# Designing a minibinder for 2-hydroxy-3-oxopropionate reductase

The target is 2-hydroxy-3-oxopropionate reductase from Gammaproteobacteria.

Target sequence: MSQKYSVAVIGLGAMGMGAAKSCIAAGLDTYGVDLNPNYLETLKAAGAKKVGTSAVDFAAELDAVLLLVVNANQVNAVLFGENGLAQHLKQGTVVMVSSTISAQDAKNISQKLTDLGLVMLDAPVSGGAAKAAQGEMTVMASGSSEAFEKLKTGIRCGCRQSV

Starting binder: SKKMLEIKFRKVKGITEEEKDRRIDKFLDKNEDKIKRVLPRFPREFLKVFLKVTEEIARERYGGDVVVEEVKIVEDDDN

This is the structural model for those sequences.
Amino acid sequence: MSQKYSVAVIGLGAMGMGAAKSCIAAGLDTYGVDLNPNYLETLKAAGAKKVGTSAVDFAAELDAVLLLVVNANQVNAVLFGENGLAQHLKQGTVVMVSSTISAQDAKNISQKLTDLGLVMLDAPVSGGAAKAAQGEMTVMASGSSEAFEKLKTGIRCGCRQSV
Amino acid sequence: SKKMLEIKFRKVKGITEEEKDRRIDKFLDKNEDKIKRVLPRFPREFLKVFLKVTEEIARERYGGDVVVEEVKIVEDDDN
Repeated sequence: MSQKYSVAVIGLGAMGMGAAKSCIAAGLDTYGVDLNPNYLETLKAAGAKKVGTSAVDFAAELDAVLLLVVNANQVNAVLFGENGLAQHLKQGTVVMVSSTISAQDAKNISQKLTDLGLVMLDAPVSGGAAKAAQGEMTVMASGSSEAFEKLKTGIRCGCRQSV
Repeated sequence: SKKMLEIKFRKVKGITEEEKDRRIDKFLDKNEDKIKRVLPRFPREFLKVFLKVTEEIARERYGGDVVVEEVKIVEDDDN
């Protein structure tokens, strides 16, 4: 049978609920995660495949995770905390971090995801203040393990024949 | 490959959700092949949601609507 792209939305407040409903409307298999049972019930009624207070039980089914939480501490807790989600995700699963976080926090999170074989979608909205002042916004998106690849290529052309 | 996508959005006034959706579709019609050179495993449906979510985040942060405008492939690697 046809296999749909599976997306979990973590954090079903106003923005997260909208994102999850957009996933459903786009025909994606949609999973919702929040501690609020009313939000879970709302999303399930809207057509979510599964909902819950944690994504761990369905992590192996996911192709992408949208983290719509508030800050870097929450991102780290969800992904890398005790029994954190990231260790349960399939290799190559995409993690979109759309919280307002510093560029340094984004880099640190990207490195941890890269070490686990996961792919981070860059969310520069958290660091795009200069562009916002000009009425423009730029988002950088990569399908590679950016930080991990840079770590692996620390022996780049400048180090070409030192071996 | 160590390529990245630089996706640019522009602030707009008085845009409906229907027009935002149409502009995303036109953007993807034009640029999907370019995007897939860097992100080959992203289905169009997910790319559309990603762009819609990005527009909503921008609205929350900048207090106005944005629309996707263009995409460039840029080199990310240390050269």

All structures and binding outcomes here are computational predictions, and none has been measured.

## Round 1: K11->R, I57->M, V66->F

What happens when the binder takes arginine on its first strand, methionine on its second helix and phenylalanine on its second strand?

Result: The design ranks higher than the start, and all three changes carry forward. R11 keeps its backbone hydrogen bond to target G135 and adds a bond to the backbone of A132. M57 still touches target M15 and also reaches S98. F66 lies against target E136 and M137, where valine made no steady contact. Any of these could contribute.

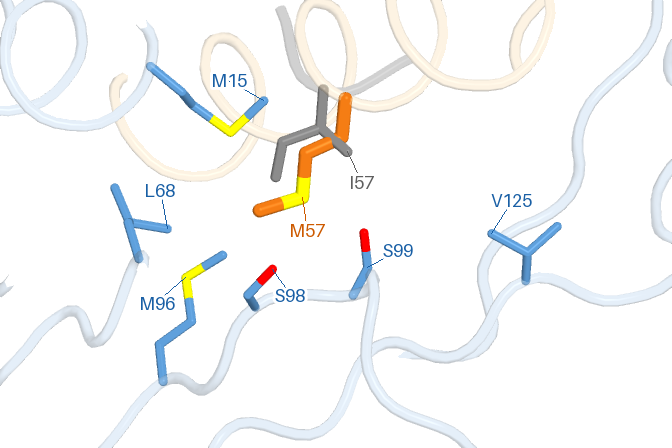
I57->M near target M15 and S98, with the old side chain gray, the new one orange and target residues blue. Throughout, dashed lines are the polar contacts of just the one model drawn; only those that persist from model to model count as bonds in the text.

## Round 2: F42->L, E56->M

How does the binder fare with a smaller hydrophobe in its loop and a helix glutamate turned to methionine?

Result: It ranks higher, and both changes stay. L42 only grazes target V94 and L121, which phenylalanine rested against. M56, however, settles on target M15 and G18, where glutamate just brushed M15, and binder F50 gains target A141. A nonpolar chain plausibly suits M15 better than a charge, though neither change is tested alone.

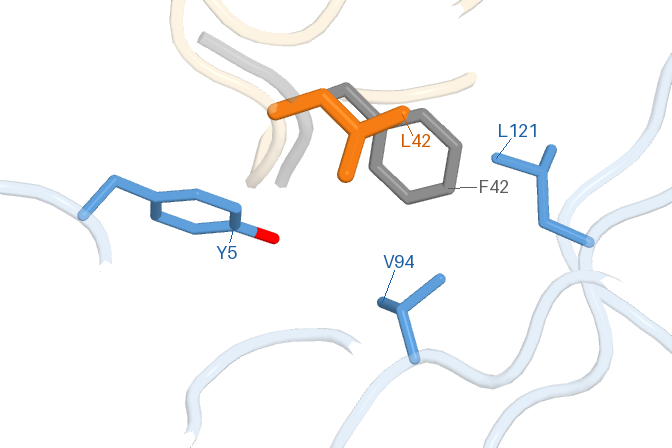
F42->L beside target Y5, V94 and L121.

## Round 3: V49->F, E75->N

What follows from a ring at binder helix position 49 and asparagine on the second strand?

Result: This pair ranks lower and is dropped. F49 reaches beyond target C23 to V7, L28 and L66, but binder F46 loses V7 and L66, and binder E45 loses target A26. Position 75 makes no steady contact either way, so the likely explanation is that two rings compete for one space.

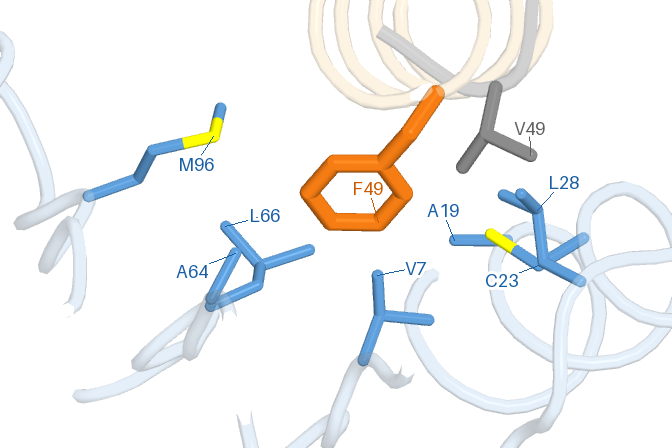
V49->F among target V7, C23, L28 and L66.

## Round 4: K2->M, P43->S, D77->E

Do changes near both ends of the binder, plus serine for a loop proline, matter?

Result: The ranking is about the same, so none is kept. M2 just brushes target E146, E77 has no steady partner, and S43 touches target Y5 as proline did. Binder R41 gains a hydrogen bond to Y5 while binder F50 loses target A141, with no clear net effect.

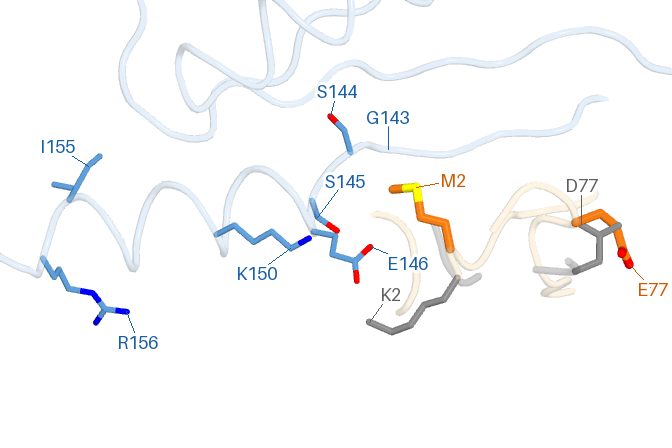
K2->M and D77->E, with target residues including E146, K150 and R156.

## Round 5: F66->Q, N79->F

What if the binder gives up its ring at 66 and gains one at its tail?

Result: It stays about level with the best design so far, and neither change is adopted. Q66 retains only a faint contact with target M137, and F79 finds no steady partner. The ring at 66 appears dispensable in this design.

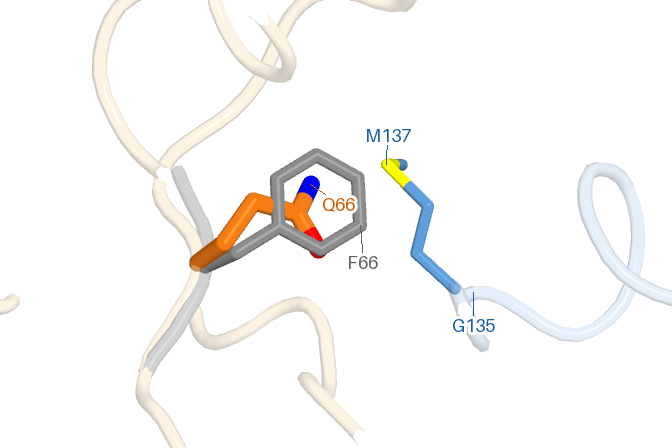
F66->Q near target G135 and M137.

## Round 6: R11->L, T54->L

Where does leucine at binder positions 11 and 54, on strand and helix, leave the design?

Result: It ranks higher, making this the best design so far. L11 loses arginine's bond to target A132 but keeps the backbone bond to G135. L54 meets target V139 as threonine did, presumably a better match for that nonpolar side chain. Binder M56 and F66 gain target A19 and G135, respectively, while binder Y62 loses target A129. The credit cannot be divided between the leucines.

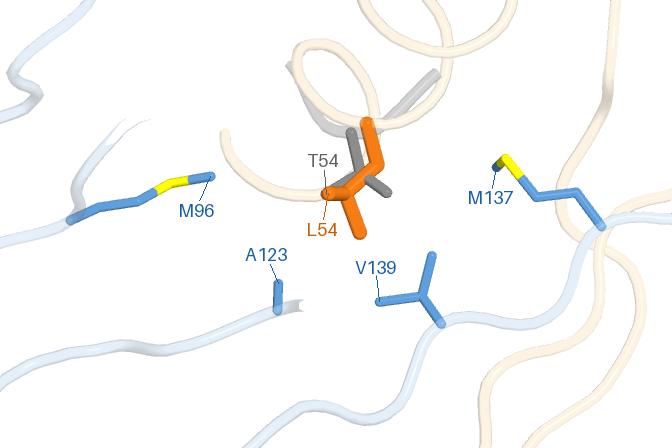
T54->L near target M96, A123, M137 and V139.

## Round 7: K52->R, V53->Y

How do two larger neighbors on the binder's second helix perform?

Result: The rank hardly moves, and both are set aside. Y53 presses on target M15, L68 and M96, where valine's contacts were faint, but R52 has less contact with target S22 than lysine. Binder M57 shifts from target M15 to V125 and M137, and binder M56 loses target A19. Gains and losses may cancel.

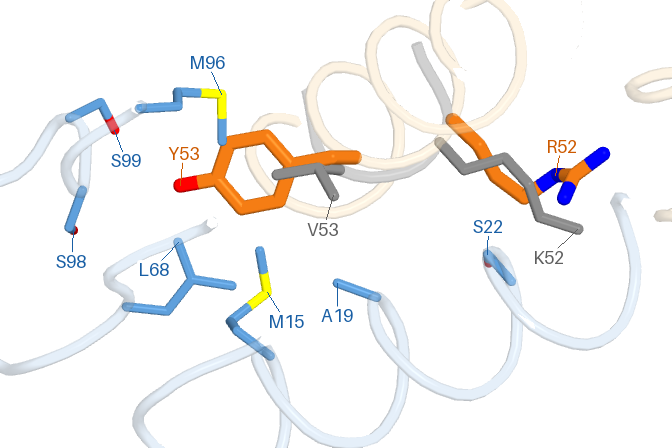
V53->Y and K52->R near target M15, S22, L68 and M96.

## Round 8: E6->Y, E45->R, L54->M

What comes of a strand tyrosine, a reversed helix charge and methionine at binder position 54?

Result: The design ranks much as before and is not kept. Y6 covers target T138 and M140 as glutamate did. R45 adds hydrogen bonds to the backbone of target Q3 and G27, M54 adds target A123, and binder K8 forms a salt bridge with target E136. Why these additions bring no gain is unclear.

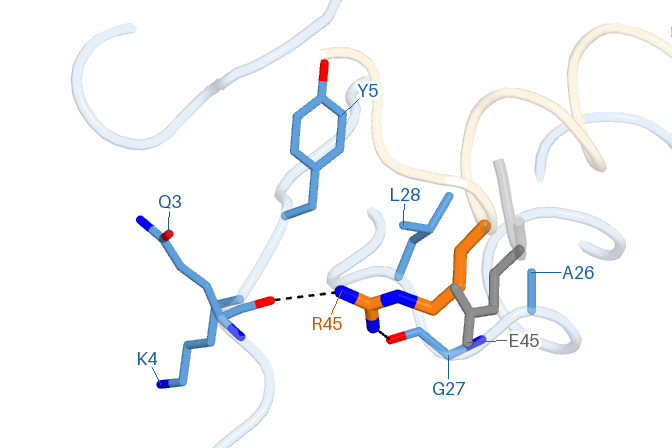
E45->R near target Q3, A26, G27 and L28.

## Round 9: R10->Y, R41->K

What is the effect of replacing binder arginines on the first strand and in the loop?

Result: There is no real difference in rank, and the arginines stay. Y10 rests on target E136 in place of a salt bridge, while K41, like arginine, only skims target Y5. The salt bridge seems replaceable by packing.

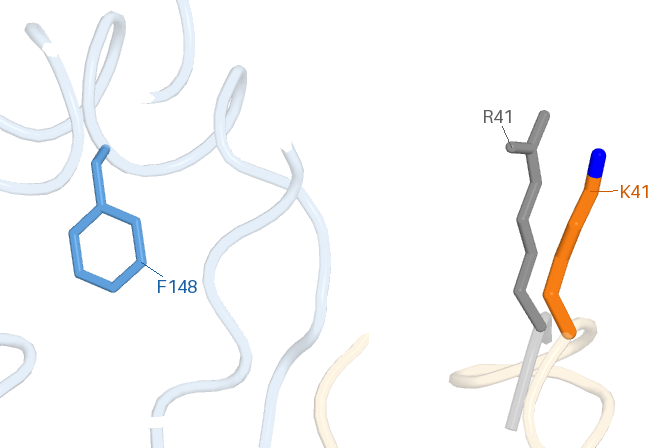
R41->K, shown with target F148.

## Round 10: F9->L, R61->I

How does the binder respond to branched hydrophobes at strand position 9 and helix position 61?

Result: It holds roughly the same rank, and neither change carries forward. L9 loses target V139 but preserves its packing and backbone bond with M137, which may be enough. I61 grazes target V125 as arginine did, and binder F66 loses target A132.

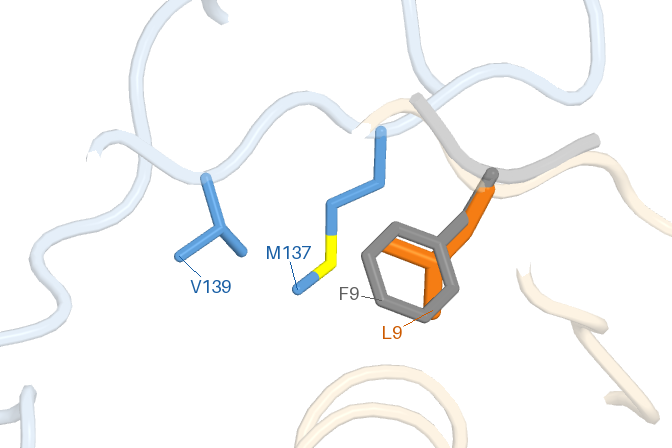
F9->L beside target M137 and V139.

## Round 11: L39->K, F66->L

What does lysine in the binder's loop do alongside leucine on its second strand?

Result: The design ranks far lower and is discarded. K39 loses leucine's contacts with target L121 and S142. L66 keeps target M137 but loses A132, G135 and E136. The binder shifts on the target, its F50 leaving target A141 and its A58 leaving target M137. Since glutamine was tolerated at 66 earlier, suspicion falls on putting a charge beside nonpolar target L121.

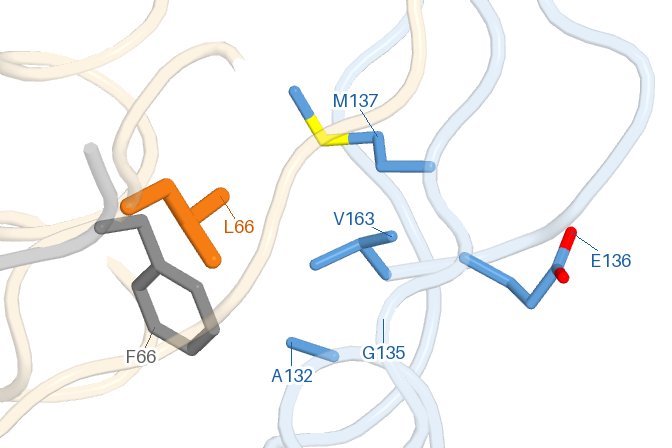
F66->L near target A132, G135, E136 and M137.

## Round 12: F9->Y, L39->Q, L42->N

What about a strand tyrosine together with two uncharged polar residues in the binder's loop?

Result: These rank far lower, and all are rejected. Y9 keeps target M137 but loses V139. Q39 bonds to the backbone of target S142 but gives up L121, and N42 only brushes target Y5 and V94. Losing V139 was tolerated in round 10, so the loss of nonpolar loop packing is the likelier cause, though no change is isolated.

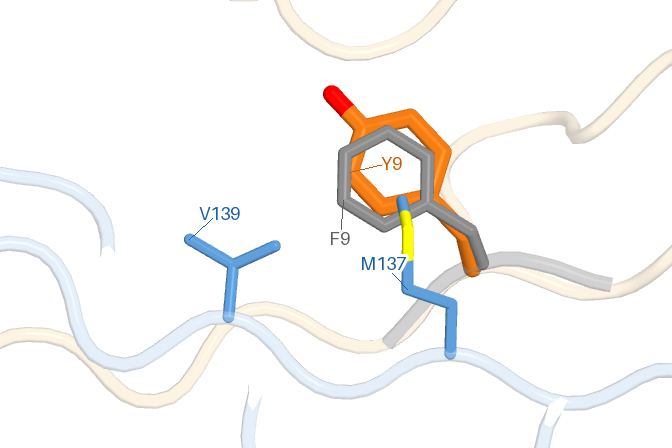
F9->Y beside target M137 and V139.

## Round 13: K8->N, L11->Y, M57->S

How do two changes on the binder's first strand combine with a small serine on its helix?

Result: The rank is essentially unchanged, so none is retained. N8 gains a hydrogen bond to target T138, while S57 keeps little of methionine's contact with target M15. Y11 preserves the bond to target G135, as every residue tried here has, consistent with its being a backbone bond.

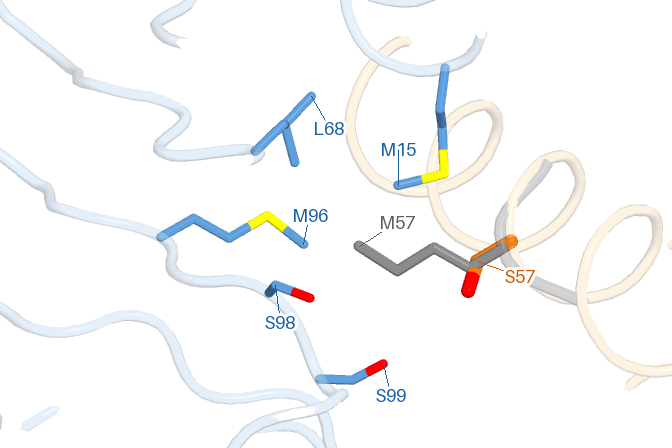
M57->S near target M15, S98 and S99.

## Round 14: M57->Q, A58->V

What happens with glutamine and valine side by side on the binder's second helix?

Result: This version ties, more or less, with the best design so far and goes no further. Q57 still meets target M15, and V58 meets target M137 as alanine did. Both positions seem to allow some variety.

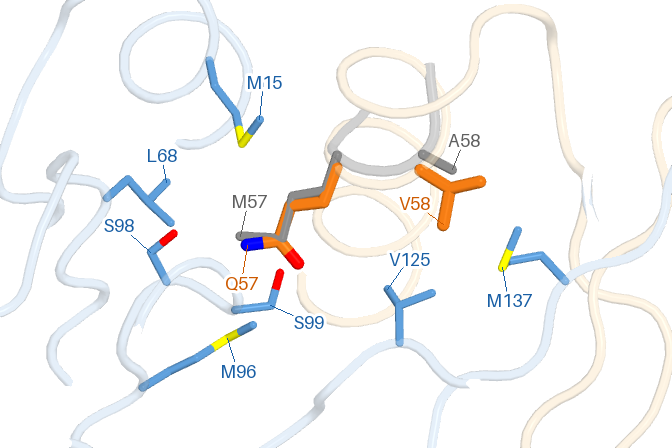
M57->Q and A58->V near target M15, V125 and M137.

## Round 15: I7->V, V53->I, Y62->S

Where does the binder land with a smaller strand residue at 7, a larger helix residue at 53 and serine at 62?

Result: It ranks about the same and is not adopted. V7 keeps the backbone bond to target V139, and I53 makes firmer contact with target A19 and L68. S62 loses tyrosine's contacts with target V125, G128, A132 and M137. Gains elsewhere, including binder R61 on target V125, may compensate.

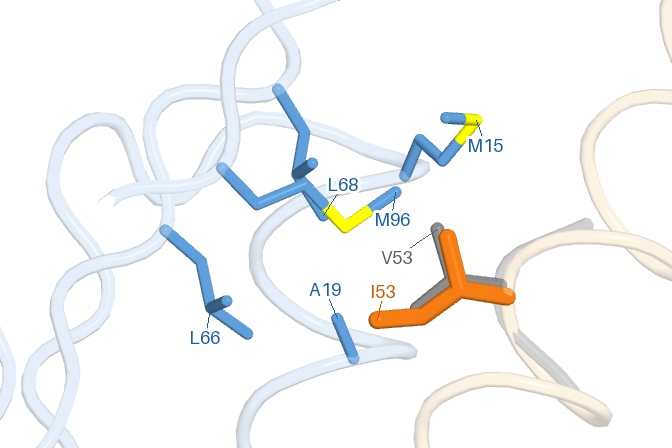
V53->I among target A19, L68 and M96.

## The final design

The best design overall comes from round 6. It carries K11->L, F42->L, T54->L, E56->M, I57->M and V66->F, ranks far higher than the start, and has a confidently predicted interface.

Final binder: SKKMLEIKFRLVKGITEEEKDRRIDKFLDKNEDKIKRVLPRLPREFLKVFLKVLEMMARERYGGDFVVEEVKIVEDDDN

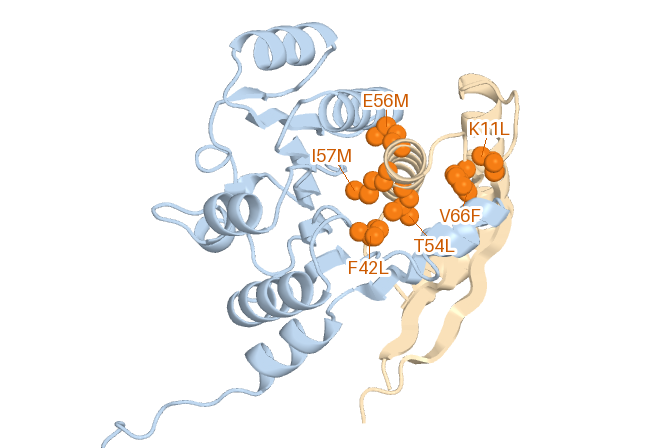
The final complex, with the target pale blue, the binder pale orange and side chains that differ from the start as orange spheres.

## What this target wants

The predictions favor a strand whose positions 5, 7, 9 and 11 make backbone hydrogen bonds to target A141, V139, M137 and G135. Several side chains along it can vary.

They also favor a nonpolar helix face: binder F46 against target V7, L66 and L121, F50 against M96 and L121, leucine or methionine at 54 against V139, and M56 against M15. Binder position 49 appears to suit compact valine better than a ring. Binder Y62 and F66 cover target A132 and M137, though each can be replaced in some combinations.

In the binder's loop, the predictions favor hydrophobes at 39 and 42, facing target L121 and V94. Avoid polar or charged residues there, especially at 39, which turns polar in both of the steepest drops. Extra hydrogen bonds or salt bridges at the margins do not reliably improve predicted binding.